Q: An isoleucine on one helix of the target sits ringed by binder side chains. What suits the surface around it? The target is a HicB-like antitoxin domain-containing protein from Paenibacillus, and the design is a 78-residue minibinder.

Target: MSKDIEYYMNLPYTIEITKRNDGDGIYYFARVEELSGCHTDAPTIAEVIAELEEIQRDYLEIKLESGAEIIEPNEDLPSGQIPLRMPKTMHKQLLNAAKKEGVSANQFAVVHLAQALGIPGNTVGEKLKL

Starting binder: EKFLEIRLPAEHIEKLKKALKMKPKGHFYVYSSKDLLIYASKRRDREKGYLEVYVDPMGSMSPSSAFELIRKALADAQ

Structure prediction before any mutation:
């Protein structure tokens, strides 16, 4: 039996719930950390959890029907953050090179590190604003 | 992981939905083909005031080709 909707719904995805208080008053925002697009908000914790479950089901069904990749939770992965030290002249060169390409120094470094590791550039997540 | 996240003002989402003939499915609007999945939440992010659009290139579709398709669909949004 291939992986179906109930297989994924029972995986230990990380649920984040944040209390927010803005111009519209107090409400709760919830998201499934590993699944981009699985998020919602509601006036109570109980409502936001129930709605998030429905959204997660719809998300997974769309991915399964299309054959798109579904990310599974992996607690063995490191944080993705490291303290990096470098010579001051290299640091200046990094800042200048990133500026020339119109990207952050971090983005410049990650793309080139991916290349050095043999990781295709299109496997690195990216957020764009149009 | 091959994905793009795009943020659209609400007025642009109607243009994208029409250009791609996206269909409602549960909490999302969806475009699906054998090599590209595009989906967007029906619900606007309350805090940000934008709709987020997610793009999953599949098979032989490259992320740059998927992005160009979306850029062309949005070019007349102004």
């Amino acid at each position: 039996m291939s992986k179906d909707i109930e297989y994924y719904m029972n995986l230990p995805y990380t649920i984040e719930i944040t209390k927010r208080n803005d111009g519209d008053g107090i409400y709760y925002f919830a998201r499934v950390e590993e699944l981009s697009g699985c998020h919602t908000d509601a006036p109570t914790i109980a409502e936001v959890i129930a709605e998030l479950e429905e959204i997660q089901r719809d998300y997974l069904e769309i991915k399964l029907e299309s054959g798109a990749e579904i990310i599974e939770p992996n607690e063995d992965l490191p944080s993705g953050q490291i303290p990096l030290r470098m010579p001051k002249t290299m640091h200046k060169q990094l800042l200048n090179a990133a500026k020339k390409e119109g990207v952050s120094a971090n983005q410049f470094a990650v793309v080139h590190l991916a290349q050095a590791l043999g990781i295709p550039g299109n496997t690195v997540g990216e957020k764009l604003k149009l | 992981e091959k994905f793009l996240e795009i943020r659209l003002p609400a007025e642009h989402i109607e243009k994208l939905k029409k250009a791609l003939k996206m269909k409602p499915k549960g909490h999302f609007y969806v475009y699906s083909s054998k090599d590209l999945l595009i989906y967007a939440s029906k619900r606007r992010d309350r805090e940000k005031g934008y709709l987020e659009v997610y793009v999953d290139p599949m098979g032989s579709m490259s992320p740059s080709s998927a992005f160009e398709l979306i850029r062309k669909a949005l070019a007349d949004a102004q």

A: That is target I62, touched by binder K25, F28, V30 and L37. Elsewhere, the binder's first strand pairs with the target's C-terminal tail. All structures and binding outcomes here are computed, not measured. Each trial makes substitutions in the baseline, the best binder so far.

Q: What does E1S+K2R+R7E+R43P do?

A: Predicted binding is far weaker, with no reliable pose. Proline cannot reproduce loop residue R43's salt bridges to target D41 and E51, a plausible cause, though the other substitutions may contribute.

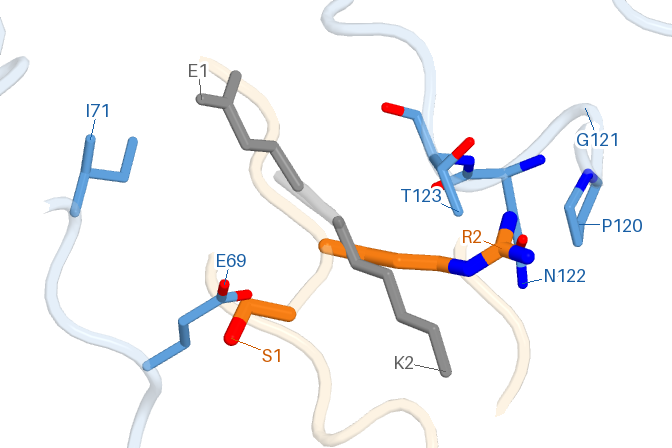
E1S+K2R overlaid on the baseline pose near target E69, I71 and N122, with old side chains gray, new ones orange and target residues blue. Only one of the repeated predictions is pictured each time, with dashes for its possible hydrogen bonds; the text counts only contacts that most of the models share.

Q: And E1R+E5Q+R7A+E47K?

A: A large predicted loss, leaving the binder's placement uncertain. E47K turns a salt-bridge partner of target R20 into a like charge. Positions 5 and 7 hold the tail through their backbones, so their part is less clear.

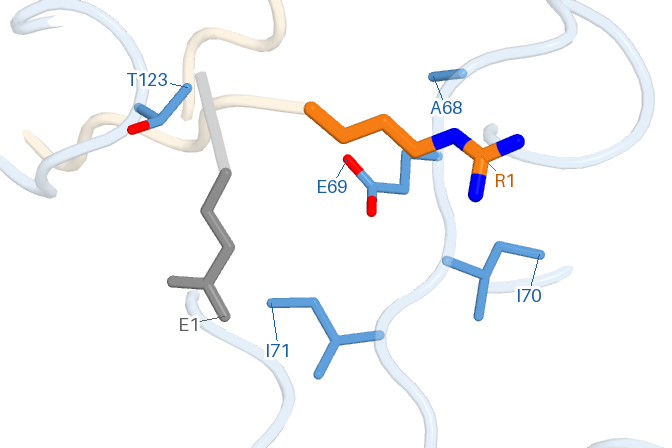
E1R overlaid on the baseline pose near target E69, I71 and T123.

Q: How about K2R+E47P+P63V?

A: Predicted binding is about the same, so the baseline stays. E47's bridge to target R20 and P63's contact with target N122 both vanish, suggesting neither is essential.

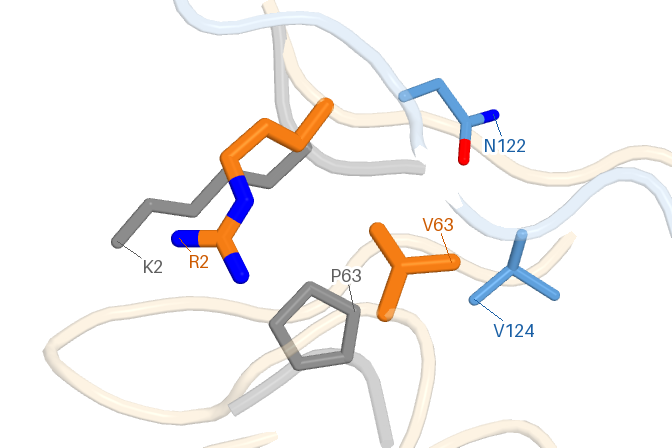
K2R+P63V beside target N122 and V124.

Q: What comes of F3Y+D56M?

A: The prediction is level. Y3 rests against target S36, and M56 trades a salt bridge with target K63 for packing. Binder E1 takes over that bridge, perhaps compensating.

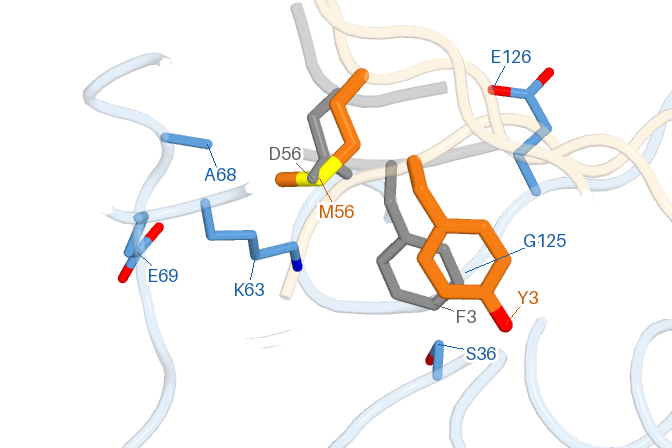
F3Y+D56M with target S36, K63 and E126.

Q: What about K25L+H27E+F28L+E52L?

A: It is much less likely to bind, by the model, and finds no dependable pose. K25 bridges to target E65, H27 hydrogen-bonds to target D58, and F28 nests among target I55, D58, Y59 and I62. Removing a positive charge, adding an acid and losing the aromatic ring may all clash with the needs of this acidic, partly hydrophobic helix.

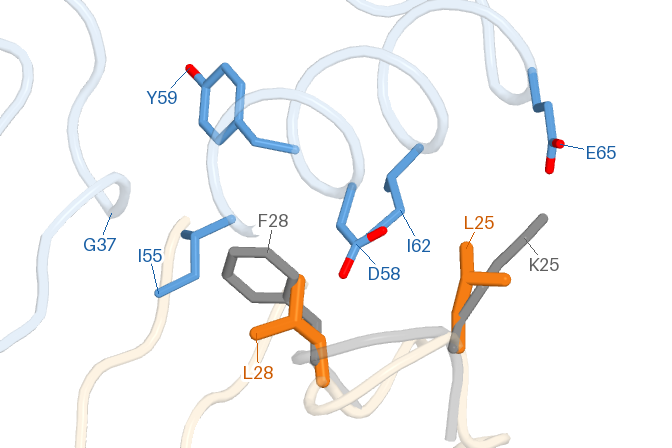
K25L+F28L overlaid on the baseline pose near target I55, Y59, I62 and E65.

Q: And E1L+E5Q+G26V+Y39R?

A: It comes out far behind in the prediction, without a settled arrangement. Y39, on the fourth strand, lies against target Y59 and K63, and arginine might repel that lysine. Valine could also strain the loop at G26.

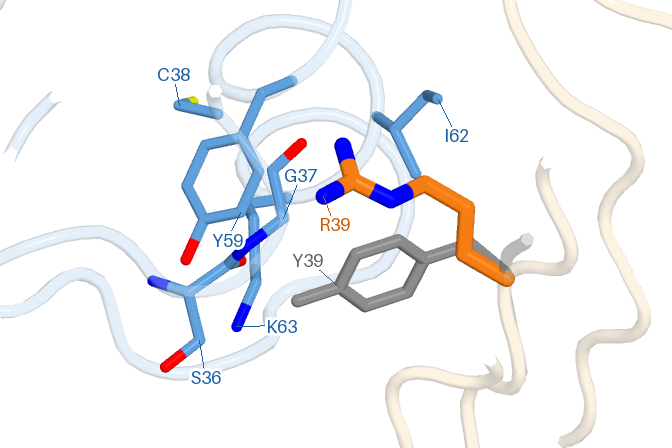
Y39R overlaid on the baseline pose near target Y59 and K63.

Q: How does F28K+E47R fare?

A: It is expected to hurt badly, and no trustworthy complex emerges. Since position 47 tolerates proline, suspicion falls on putting lysine into F28's hydrophobic niche, although R47 could also repel target R20.

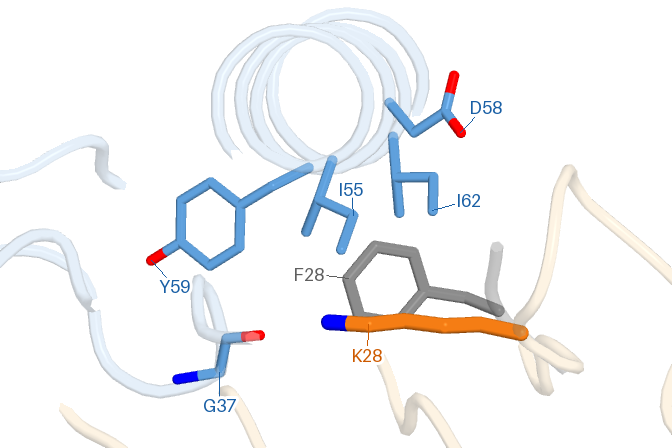
F28K overlaid on the baseline pose near target I55, Y59 and I62.

Q: What does S41L do?

A: Predicted binding is stronger, making this the baseline. The fourth-strand serine has no lasting contact, whereas leucine reaches target H39 and I55. Extending the hydrophobic patch apparently outweighs losing R43's hydrogen bond to target T40.

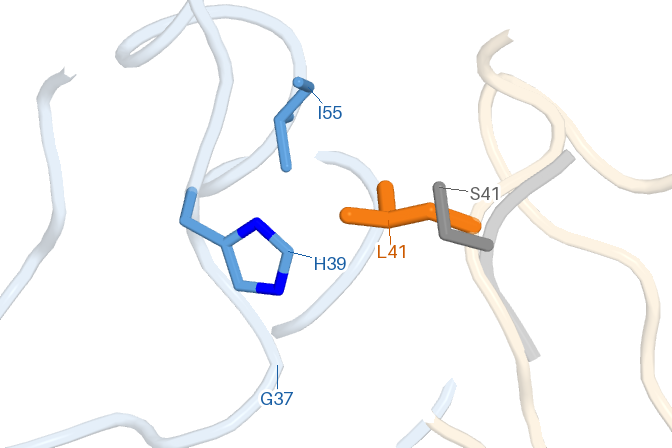
S41L beside target G37, H39 and I55.

Q: And L8F+R43E+M58F?

A: Predicted binding holds steady, and the baseline stands. The pose shifts: F8 meets target L128 instead of L130, F58 touches target G67 as well as A68, and position 43 loses its bridge to target D41. Gains and losses may cancel.

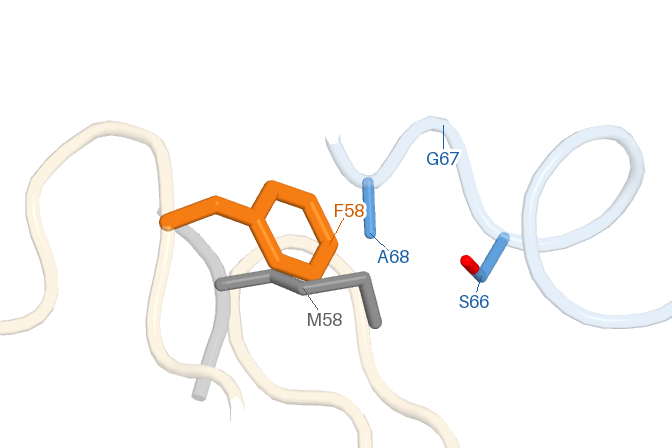
M58F beside target S66, G67 and A68.

Q: What about E1S+S64E+R71K?

A: A predicted gain, and all three are carried forward. The contacts do not explain it: S1 gives up packing on target I71 and only grazes E69, while positions 64 and 71, in the binder's second helix, make no persistent contact here.

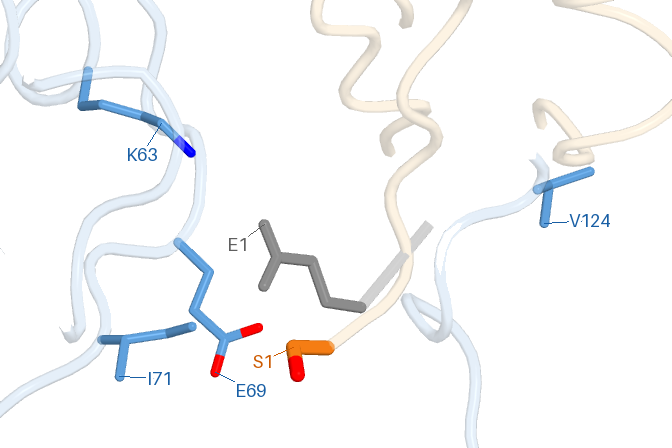
E1S near target E69 and I71.

Q: How does R7G+R43F+R46S turn out?

A: Predicted binding is much weaker, and the binder shifts. G7 loses the backbone hydrogen bond to target L128, perhaps because glycine supports strands poorly. The loop also loses bridges to target E51 and D24, and F43's packing on target H39 and D41 apparently cannot compensate.

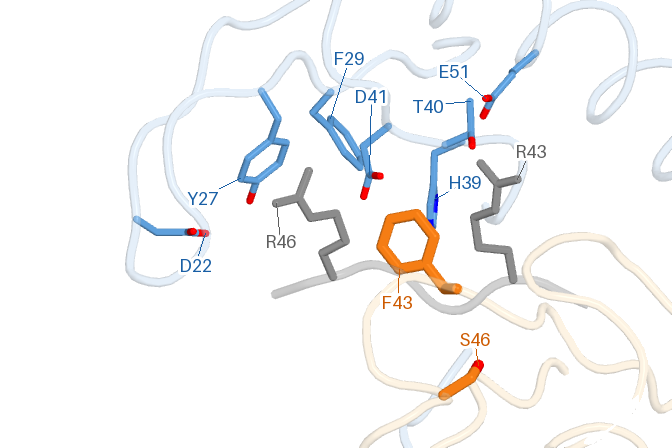
R43F+R46S with target Y27, H39, D41 and E51.

Q: And F28Y+R46D?

A: The pair comes out ahead in the prediction and joins the baseline. On the third strand, Y28 keeps phenylalanine's packing and adds a hydrogen bond to the backbone of target G37. D46 faces a like charge in target D24, but binder R44 now bridges to target D41. The hydroxyl seems the likelier benefit, though the trial does not isolate it.

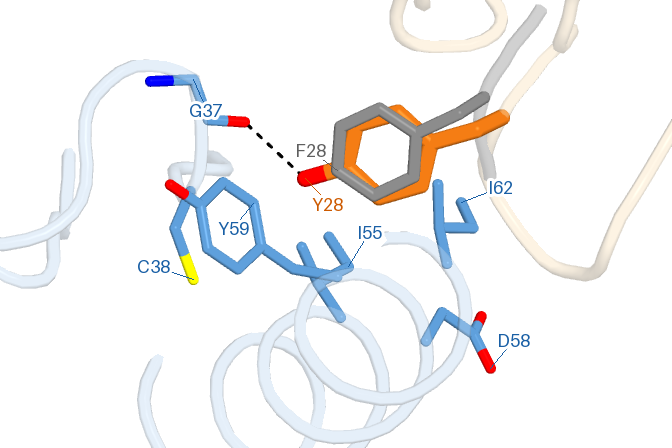
F28Y among target G37, I55, D58, Y59 and I62.

Q: What comes of R7E+V30Y+D46R+E52S?

A: It is more likely to bind, by the model, and becomes the baseline. E7 keeps the strand pairing and adds a salt bridge to target K127. Y30 still covers target I62 while reaching E65 with a hydrogen bond. Restored R46 bridges to target D41, and S52 makes no stable contact. The credit cannot be divided, but R7E now looks an unlikely culprit in the first trial.

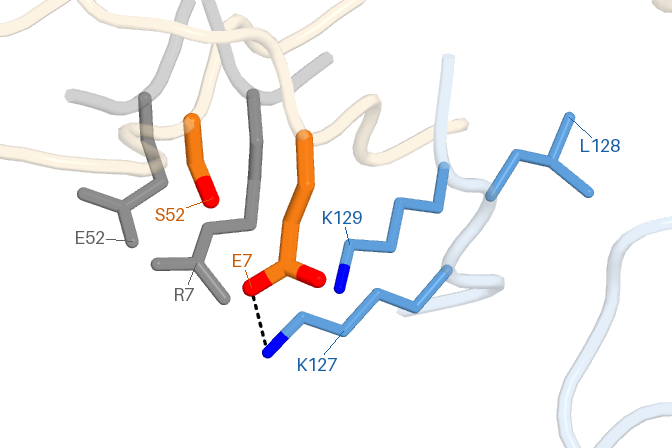
R7E+E52S with target K127, L128 and K129.

Q: How about E11K+S32R+A75K?

A: It is expected to hurt. R32 replaces serine's hydrogen bond to target S66 with one to its backbone, and binder F3 leaves target E69 and I71. Neither new helical lysine contacts the target steadily, so arginine's bulk or the added positive charge may be responsible.

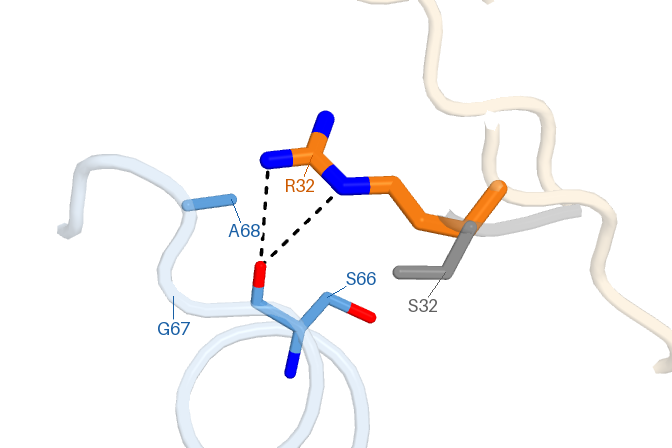
S32R beside target S66, G67 and A68.

Q: What does F3T do?

A: It brings a large predicted loss. Threonine touches target S36 instead of E69 and I71, the pose moves, and binder E5 loses its bonds to target E126 and K127. The ring in this loop probably helps position the first strand.

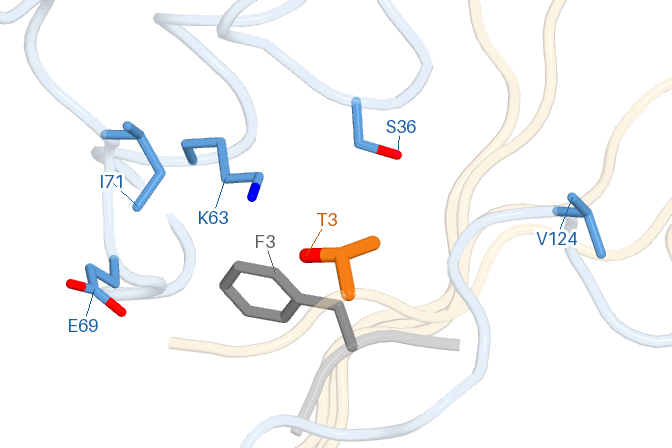
F3T with target S36, E69 and I71.

Q: And F3T+K48R?

A: Predicted binding is weaker than the baseline's. T3 again moves to target S36, and binder E7 loses its bridge to target K127. R48 merely brushes target L130, which hardly explains the milder loss.

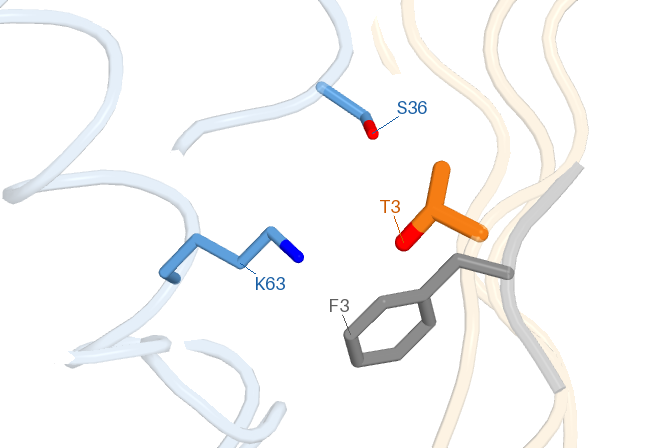
F3T near target S36 and K63, with the old binder overlaid on the new pose.

Q: What about F3T+L4I+H27Y+S32R?

A: It falls far behind in the prediction. Binder Y27 exchanges a side-chain hydrogen bond to target D58 for one to E54, while the pose shifts and binder E5 detaches from target E126 and K127. F3T alone does similar damage, so H27Y cannot be judged.

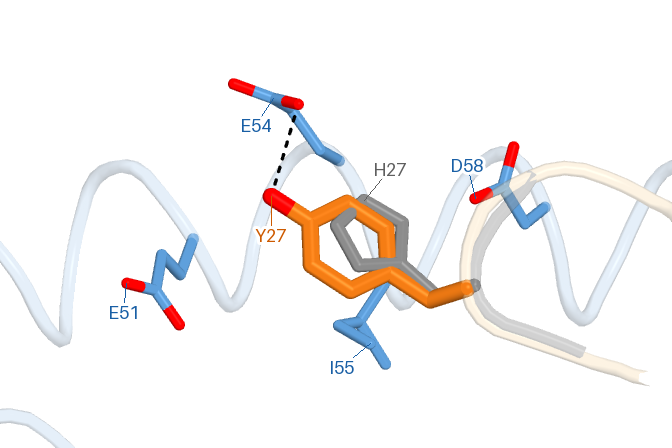
H27Y beside target E54, I55 and D58.

Q: How does E5L+Y30H+Y54Q fare?

A: By the model, it is far less likely to bind. L5 keeps the backbone pairing but loses the bridge to target K127. H30 drops the hydrogen bond to target E65, and fifth-strand Q54 bonds to target S36 but leaves G37 and H39. Any of these could matter.

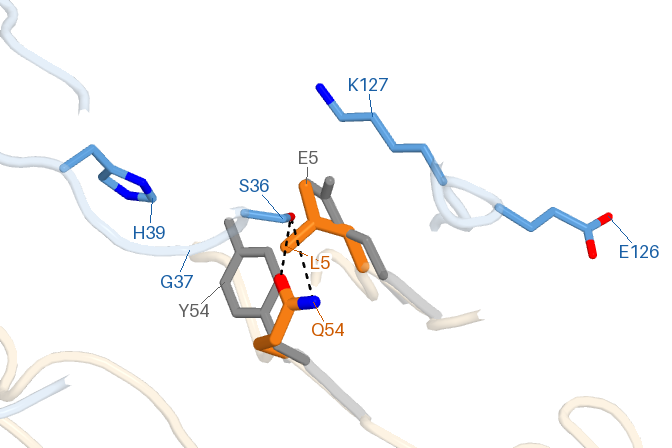
E5L+Y54Q with target S36, G37, H39 and K127.

Q: And K48R by itself?

A: The prediction is essentially unchanged, so the baseline stays. Neither side chain engages the target from this loop, which points to F3T as the liability in their combination.

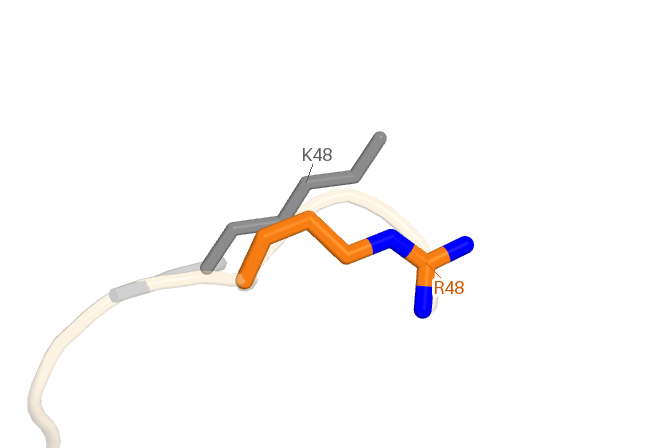
K48R, with no target residue close enough to draw.

Q: Which design is best overall?

A: The one carrying E1S+R7E+F28Y+V30Y+S41L+E52S+S64E+R71K. Its predicted binding is far stronger than the starting design's, with a confidently modelled interface.

Final binder: SKFLEIELPAEHIEKLKKALKMKPKGHYYYYSSKDLLIYALKRRDREKGYLSVYVDPMGSMSPESAFELIKKALADAQ

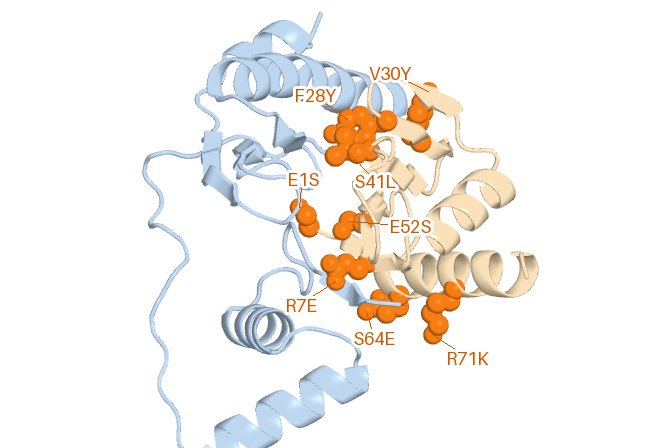
The final complex, target pale blue and binder pale orange, with side chains that differ from the start as orange spheres.

Q: So what does this target want from a binder?

A: The predictions favor a hydrophobic sheet face over target I55, Y59 and I62, supplied by binder Y28, Y30, L37, Y39 and L41. Leucine at 41 is the only gain shown in isolation. Tyrosines at 28 and 30 appear to suit the patch because they pack while hydrogen-bonding at its rim, where binder H27 and Y54 do likewise.

They also favor a first strand paired with the target's tail, with an aromatic residue at position 3 and acids at 5 and 7 facing target K127. Positive side chains suit the acidic patches: binder K25 near target E61 and E65, and binder R44 and R46 near target D41.

The clearest thing to avoid is threonine at position 3. Combined substitutions also argue, less directly, against positive charge at 28, 32 or 39, glycine at 7, and giving up the tyrosines at 30 and 54.